The starting design is an antibody Fv that sits across a patch of helices and loops on an MmcQ/YjbR family DNA-binding protein from Lactobacillales. Every structure here is modeled, and every verdict on binding is a prediction drawn from those models, not a measurement.

Target: MSNRKIIALIFEKDEKLMINLKLKPQHGELMRSRNGVYPGYHMNKTHWNTITVNKTDVSKNELINMIRESDKLTQ

Starting design: VH: EVQLVQSGAEVKKPGESLKISCKGSGYIFTDSPIGWVRQMPGKGLEWMGMIAPENSANRYSPSFQGQVTISADKSITTAYLQWSSLKASDTAMYYCARLADLDLIYVFDPWGQGTLVTVSS VL: DIVMTQTPLSSPVTLGQPASISCRSSQSIEDDDGDNYLSWLQQRPGQPPRLLIYKGSNRASGVPDRFSGSGAGTDFTLKISRVEAEDVGVYYCMQDLYVPRTFGGGTKVEIK

Predicted complex (target, then binder):
Amino acid sequence: MSNRKIIALIFEKDEKLMINLKLKPQHGELMRSRNGVYPGYHMNKTHWNTITVNKTDVSKNELINMIRESDKLTQ
Amino acid sequence: EVQLVQSGAEVKKPGESLKISCKGSGYIFTDSPIGWVRQMPGKGLEWMGMIAPENSANRYSPSFQGQVTISADKSITTAYLQWSSLKASDTAMYYCARLADLDLIYVFDPWGQGTLVTVSS
Amino acid sequence: DIVMTQTPLSSPVTLGQPASISCRSSQSIEDDDGDNYLSWLQQRPGQPPRLLIYKGSNRASGVPDRFSGSGAGTDFTLKISRVEAEDVGVYYCMQDLYVPRTFGGGTKVEIK
């Protein structure tokens, strides 16, 4: 926790709940074909992706796995 | 043992349709994307695209967009590459490969044995 | 598209002698974390490609230690310290950071 690595960035924009997650570039490319998944907002777009958590067809299990991936990639 | 086993060689005529398969075993199929690579006779390797079997999200090389369809059926752990109308220039060896997570990147490992497609008038 | 340029196109080598293969990318394939998205593949005659090296320098499982990769950014090298008969084949570099994924043109290693 004190390492100050950002695993996820949670914010609101336009009344939507957003989360920024770091993914492998190829995984991010695949996930951006889904509703509510975009290139990272205010983040490096090679690795970072923005998910509109309450307006996406990404499942809860998929989101948990994406959070775990972001944790591994950010240490 | 992780394996990708591809369907057998095909001899086709121009204009015919074709769907070739790549069956994965020895791992959780939905955990890894599958990529497709073409090798024309006597030539190098060309990336065609990839698919995430969990949700069928896919990505094509611009050179192959609209030329082939990449799909998967996770219930039988199989990915597919298909043409609606083959051309003689589609004669090539076609490989599938798993995008394995290795030290936090995807790498192409393993590769299938290849499917030779011959299209002749 | 990222162009991957391999040299030489052909590398005839006496058994037991070293071989060195160069790969240059048209732009950096190193990410913000310092990881190089460069793989080396071996294709023996009549066989599918096989992963040898990933991240520019890491040997894949089961790859003999006579294979080594080096380099960063745009310039990468594969070395075989002592070529054996089983090393005959075509070697490809591949970048996997940007779409489309692209391969080098290949280097044929053969025994002279």

Numbering runs sequentially along each chain, with no antibody scheme. Binder residues are labeled heavy or light, and the rest belong to the target.

In the middle of the site, heavy Y106 lies against the target's K24, Q26 and H27. Heavy M50, light D96 and light R101 also meet Q26, and light R101 pairs with E29. On one side, heavy P33, M50, A52 and A57 gather around the target's L30. On the other, light Y37 and L97 cover the target's P25, while aspartates from both chains reach nearby lysines and polar loop residues.

Trial 1, heavy I51T+N55I, is a poorer predicted binder than the start. In CDR-H2, heavy N55 rests on R34 and hydrogen bonds to E62, while heavy I51 only grazes L30. Isoleucine may be a poor neighbor for two charged residues, but the variant has no reliable pose to confirm this.

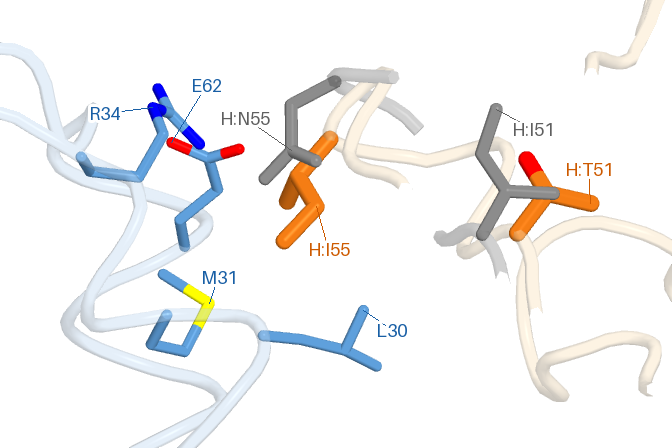
Heavy I51T+N55I, with old side chains in gray, new ones in orange, and target L30, M31, R34 and E62 in blue. Each close-up shows one of several predicted models, with close polar atoms joined by dashes; the discussion ignores those that don't recur across predictions.

Trial 2 combines heavy M50Q + light L97N and gives a far poorer predicted binder. Both mutations put an amide where a hydrophobic side chain touches the target: heavy M50 at Q26 and L30, light L97 at P25 and T46. Lost nonpolar packing is a plausible cause, though the new pose is uncertain.

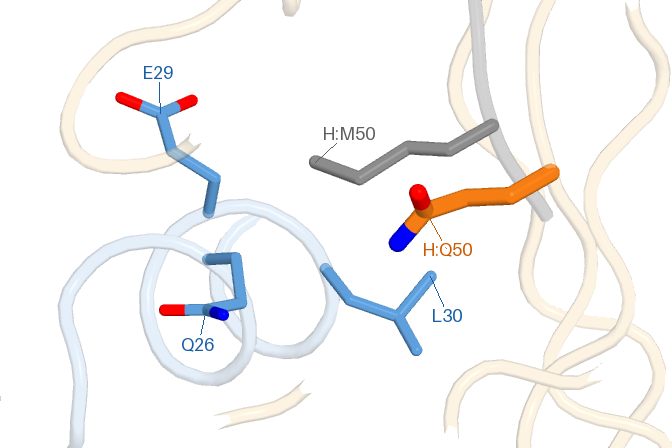
Heavy M50Q beside target Q26, E29 and L30.

Heavy Y106W + light Y37K, in trial 3, also makes a far poorer predicted binder. The central CDR-H3 ring grows, and the ring covering P25 becomes a positive, flexible chain near the target's lysines. Either could hurt, and the model cannot place this variant with confidence.

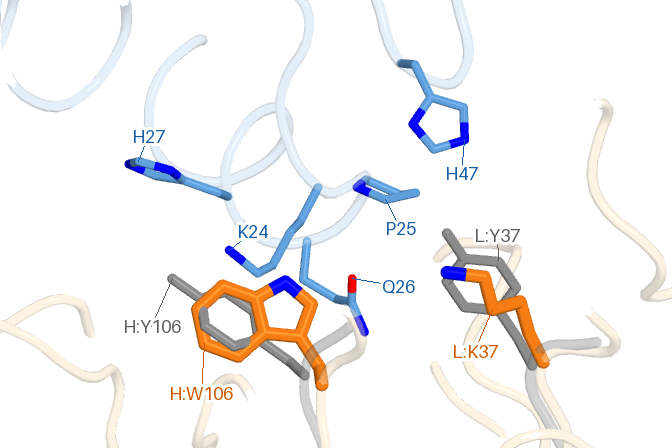
Heavy Y106W + light Y37K laid onto the earlier pose, with target K24, P25, Q26 and H27.

In trial 4, heavy I105F+Y106D + light D96S is a poorer predicted binder. Aspartate offers much less surface than heavy Y106 spreads over K24, Q26 and H27, and serine may disturb the backbone hydrogen bond between light D96 and Q26. Without a dependable pose, both remain guesses.

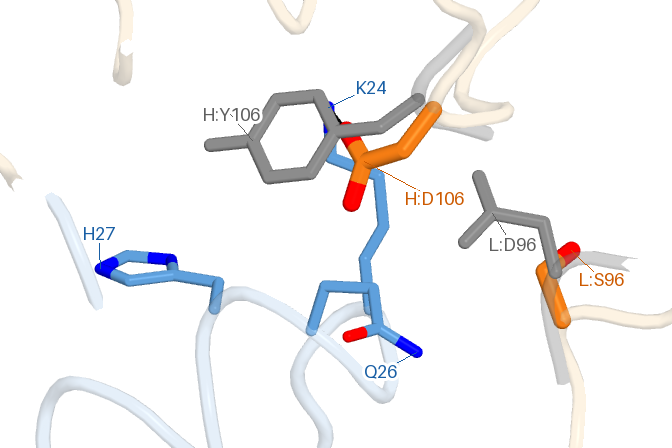
Heavy Y106D + light D96S near target K24, Q26 and H27.

Trial 5 tries heavy N55H + light D32N, yielding a poorer predicted binder. Both original residues make hydrogen bonds, heavy N55 to E62 and light D32 to N44. The replacements are still polar, so shape or charge may matter, but their contacts are unresolved.

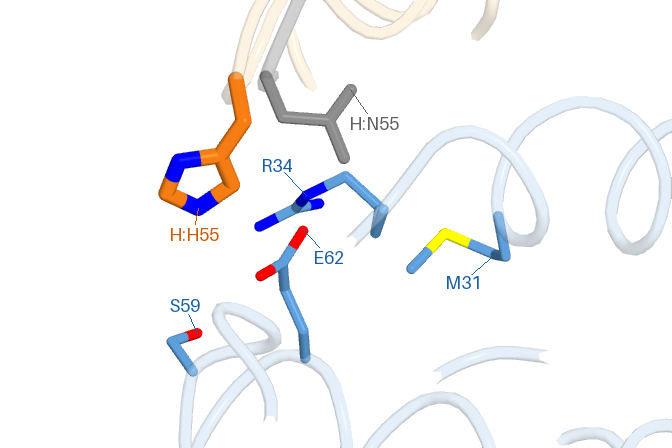
Heavy N55H among target M31, R34, S59 and E62.

With heavy E54D + light D33Q+D96E, trial 6 is a poorer predicted binder too. Two acids change length, and light D33 gives up the charge behind its salt bridge to K22. That charge is a reasonable suspect, although no trustworthy pose emerges.

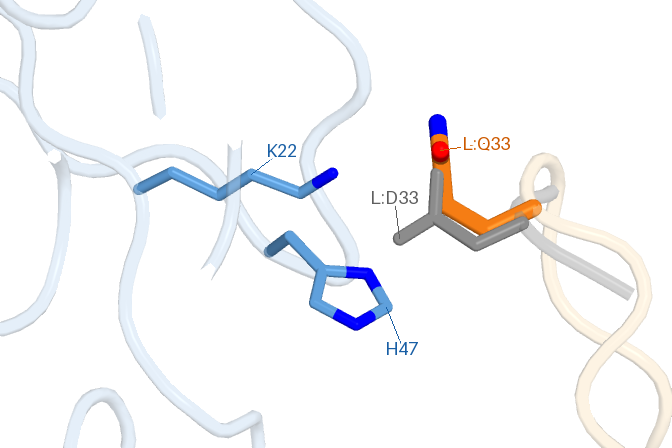
Light D33Q beside target K22 and H47.

Trial 7, heavy N55W+Y106F, is a far poorer predicted binder. A bulky ring replaces the small amide beside R34 and E62, and the central tyrosine loses its hydroxyl. The variant's placement is too uncertain to tell crowding from a lost polar interaction.

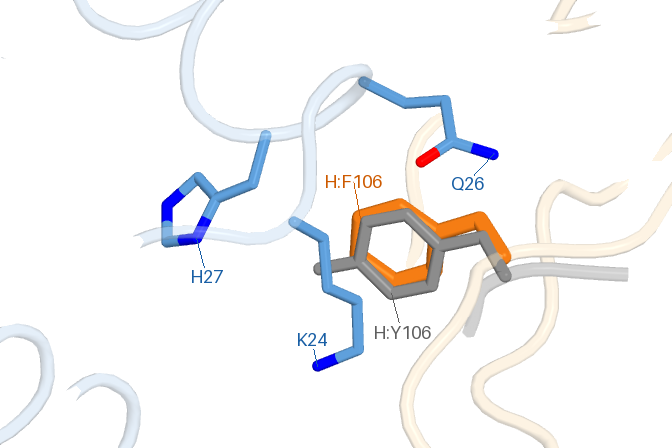
Heavy Y106F with target K24, Q26 and H27.

Trial 8 introduces heavy A52L+N58T, and the result is a better predicted binder. Heavy L52 sits against L30 as the alanine did, and its larger side chain probably covers that hydrophobic surface more fully. Heavy T58 only brushes L30 and S33, but its share cannot be separated. Both mutations carry forward into the best design so far.

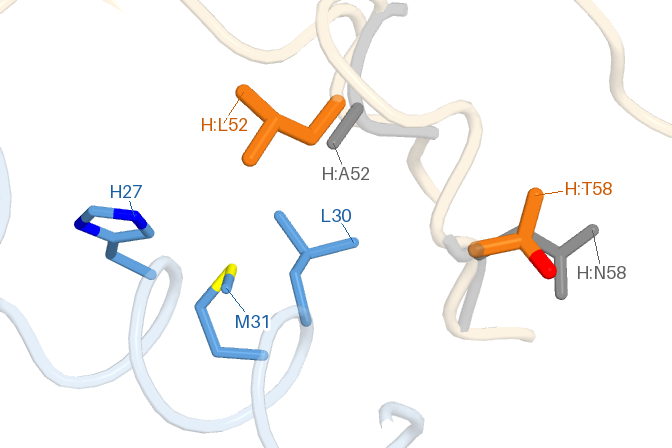
Heavy A52L+N58T near target H27, L30 and M31.

Built on that design, trial 9 adds heavy E54N+A57S+D101Q and is a far poorer predicted binder. Removing the acid at heavy 54 should ease repulsion from E62, but heavy Q101 loses the salt bridge to K24 and heavy S57 leaves L30. The pose shifts, parting heavy L52 from L30 and heavy M50 from Q26. New contacts, including a bridge from light D31 to K24, apparently fail to compensate.

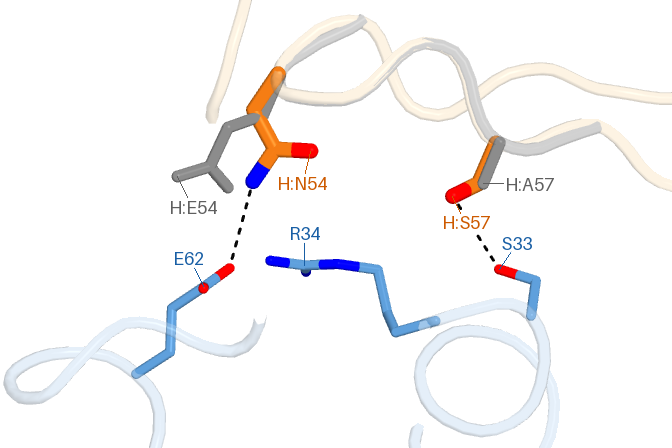
Heavy E54N+A57S, with the old binder laid onto the new pose, near target S33, R34 and E62.

Trial 10 pairs heavy L104G + light R101Y and produces a better predicted binder. Light Y101 still lies against Q26 but gives up the arginine's salt bridge to E29, which heavy R59 now supplies. The design may thus gain a ring at Q26 without leaving E29 unpaired. Heavy L104 has only glancing contacts going into this trial, so glycine removes little packing. Both mutations are kept.

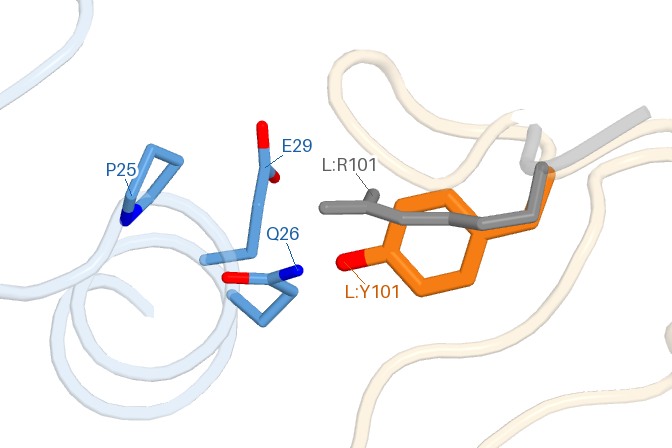
Light R101Y beside target P25, Q26 and E29.

Light L97F+V99A, trial 11, is a poorer predicted binder than this new best design so far. In CDR-L3, light F97 touches T46 as well as P25, and light A99 still meets E29. These local contacts do not explain the drop, though across the interface heavy L52 slips off L30.

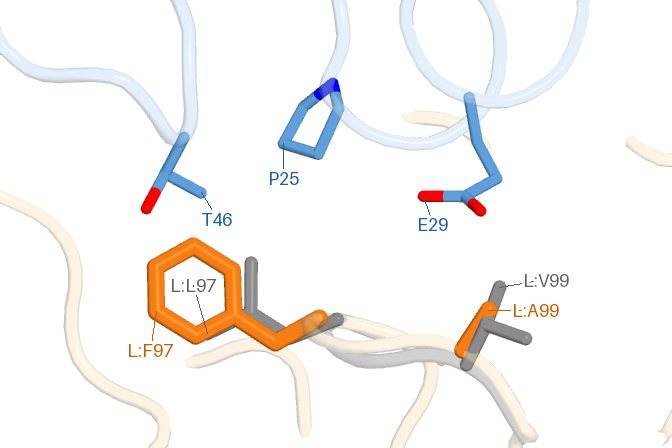
Light L97F+V99A with target P25, E29 and T46.

In trial 12, heavy Y106D + light D96E+Y101W gives a far poorer predicted binder. Heavy D106 gains a salt bridge to K24 but no longer reaches H27. Light W101 stays on Q26, yet light E96 loses its hydrogen bonds there, and heavy M50 and L99 both lose contact with that glutamine. An extra charge pair seems a poor trade for a close fit around Q26.

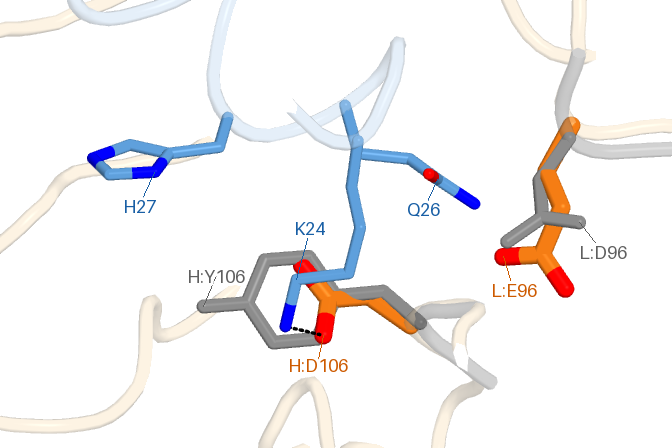
Heavy Y106D + light D96E near target K24, Q26 and H27.

Trial 13 makes heavy A57Y+R59K, a poorer predicted binder. The lysine preserves the bridge to E29, while heavy Y57 lies on M31 and R34 instead of L30. Heavy L52 also leaves L30 and heavy N55 leaves R34, suggesting that the large ring disrupts its neighbors.

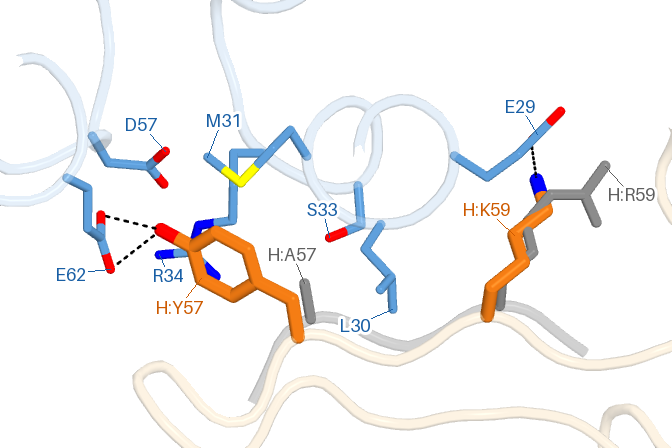
Heavy A57Y+R59K among target E29, L30, M31 and R34.

Heavy I105E+Y106W turns trial 14 into a poorer predicted binder. Tryptophan keeps the tyrosine's contacts, and heavy E105 hardly engages K24. The losses lie nearby: heavy D101 lets go of K24, and heavy M50 of Q26. The wider ring or the added acid may unsettle the loop.

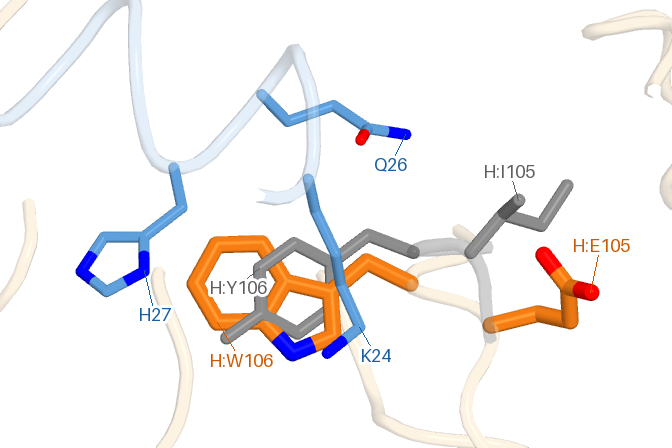
Heavy I105E+Y106W beside target K24, Q26 and H27.

Trial 15, heavy D101E+Y106N, is a far poorer predicted binder. The longer acid bridges to K72 as well as K24, which looks helpful in isolation. Heavy N106, however, holds K24 and Q26 while losing H27. As in trial 12, an added salt bridge appears unable to make up for the missing ring.

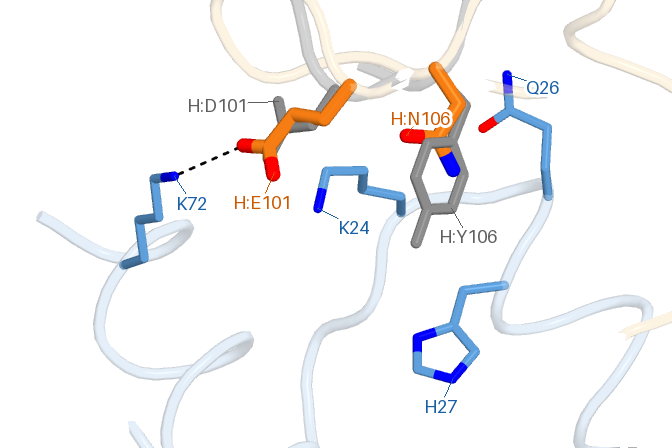
Heavy D101E+Y106N with target K24, Q26, H27 and K72.

For trial 16, heavy D101G+Y106R + light Y37L yields a far poorer predicted binder. The acid paired with K24 disappears, a positive charge replaces the tyrosine beside that lysine, and P25 loses its aromatic partner. Repulsion and lost packing are both plausible, with no reliable pose to check.

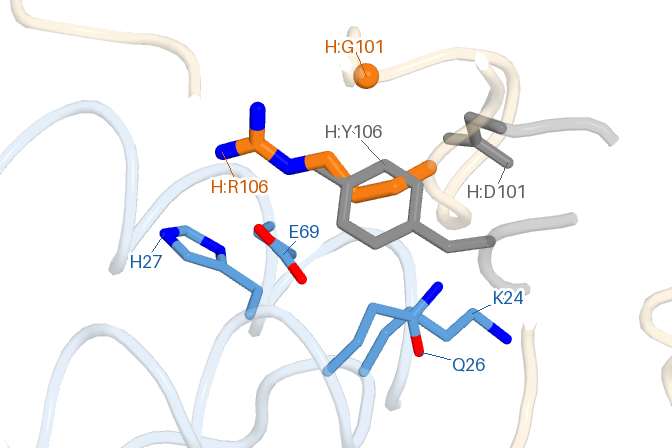
Heavy D101G+Y106R near target K24, Q26, H27 and E69.

Trial 17 brings heavy N55Q+G104L+I105Y and is a better predicted binder. Heavy Q55 lies along both R34 and E62, without the earlier hydrogen bond. The restored heavy L104 settles against K72 and L73, while heavy Y105 merely skims K24. Broader packing at the edges may explain the gain, though no single mutation can take the credit. All three join the best design so far.

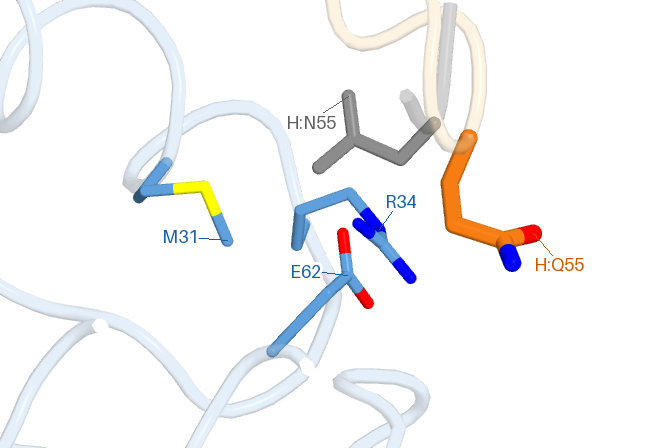
Heavy N55Q beside target M31, R34 and E62.

In trial 18, heavy Y105M + light Y37W is a poorer predicted binder. Light W37 reaches Q26 in addition to P25, heavy M105 stays marginal, and heavy Y106 regains a backbone hydrogen bond to Q26. The contacts offer no clear reason for the decline.

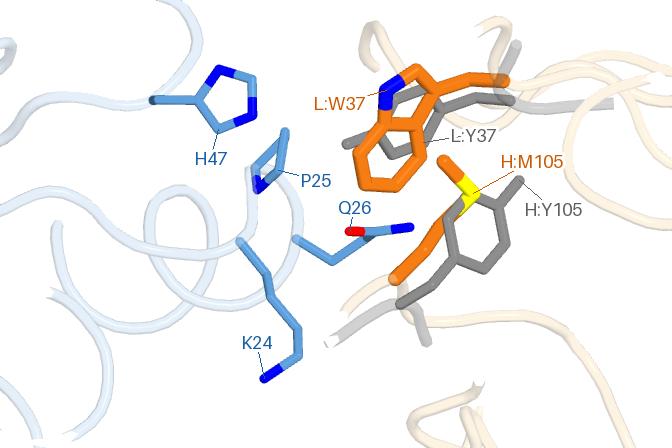
Heavy Y105M + light Y37W with target K24, P25, Q26 and H47.

The best design overall comes from trial 17 and differs from the start by heavy A52L+N55Q+N58T+I105Y + light R101Y. It is a far better predicted binder than the start, with an interface modeled at moderate confidence.

Final design: VH: EVQLVQSGAEVKKPGESLKISCKGSGYIFTDSPIGWVRQMPGKGLEWMGMILPEQSATRYSPSFQGQVTISADKSITTAYLQWSSLKASDTAMYYCARLADLDLYYVFDPWGQGTLVTVSS VL: DIVMTQTPLSSPVTLGQPASISCRSSQSIEDDDGDNYLSWLQQRPGQPPRLLIYKGSNRASGVPDRFSGSGAGTDFTLKISRVEAEDVGVYYCMQDLYVPYTFGGGTKVEIK

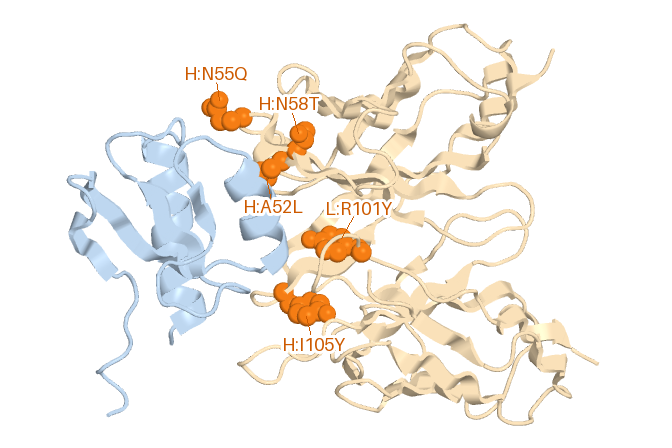
The whole final complex, with the target in pale blue, the binder in pale orange, and side chains that differ from the start as orange spheres.

For this target, the predictions favor a close fit around Q26, supplied by tyrosines at heavy 106 and light 101, methionine at heavy 50, leucine at heavy 99 and a hydrogen-bonding aspartate at light 96. Every variant that replaces heavy Y106 ranks lower, even with another aromatic, although each carries other mutations too.

Around that center, they favor hydrophobic cover of the appropriate size: leucine at heavy 52 and a small alanine at heavy 57 for L30, and light Y37 and L97 for the target's P25. An amide suits heavy 55, beside R34 and E62. Heavy 104 appears more forgiving, since both glycine and leucine occur in improved designs. The target's charges have partners in the top design, with heavy D101 at K24, light D33 at K22 and heavy R59 at E29.

The predictions argue against making the hydrophobic contacts polar, removing the acids that face the lysines, or putting bulky rings at heavy 55 and 57. They also disfavor gaining a salt bridge at the cost of packing on Q26 and H27.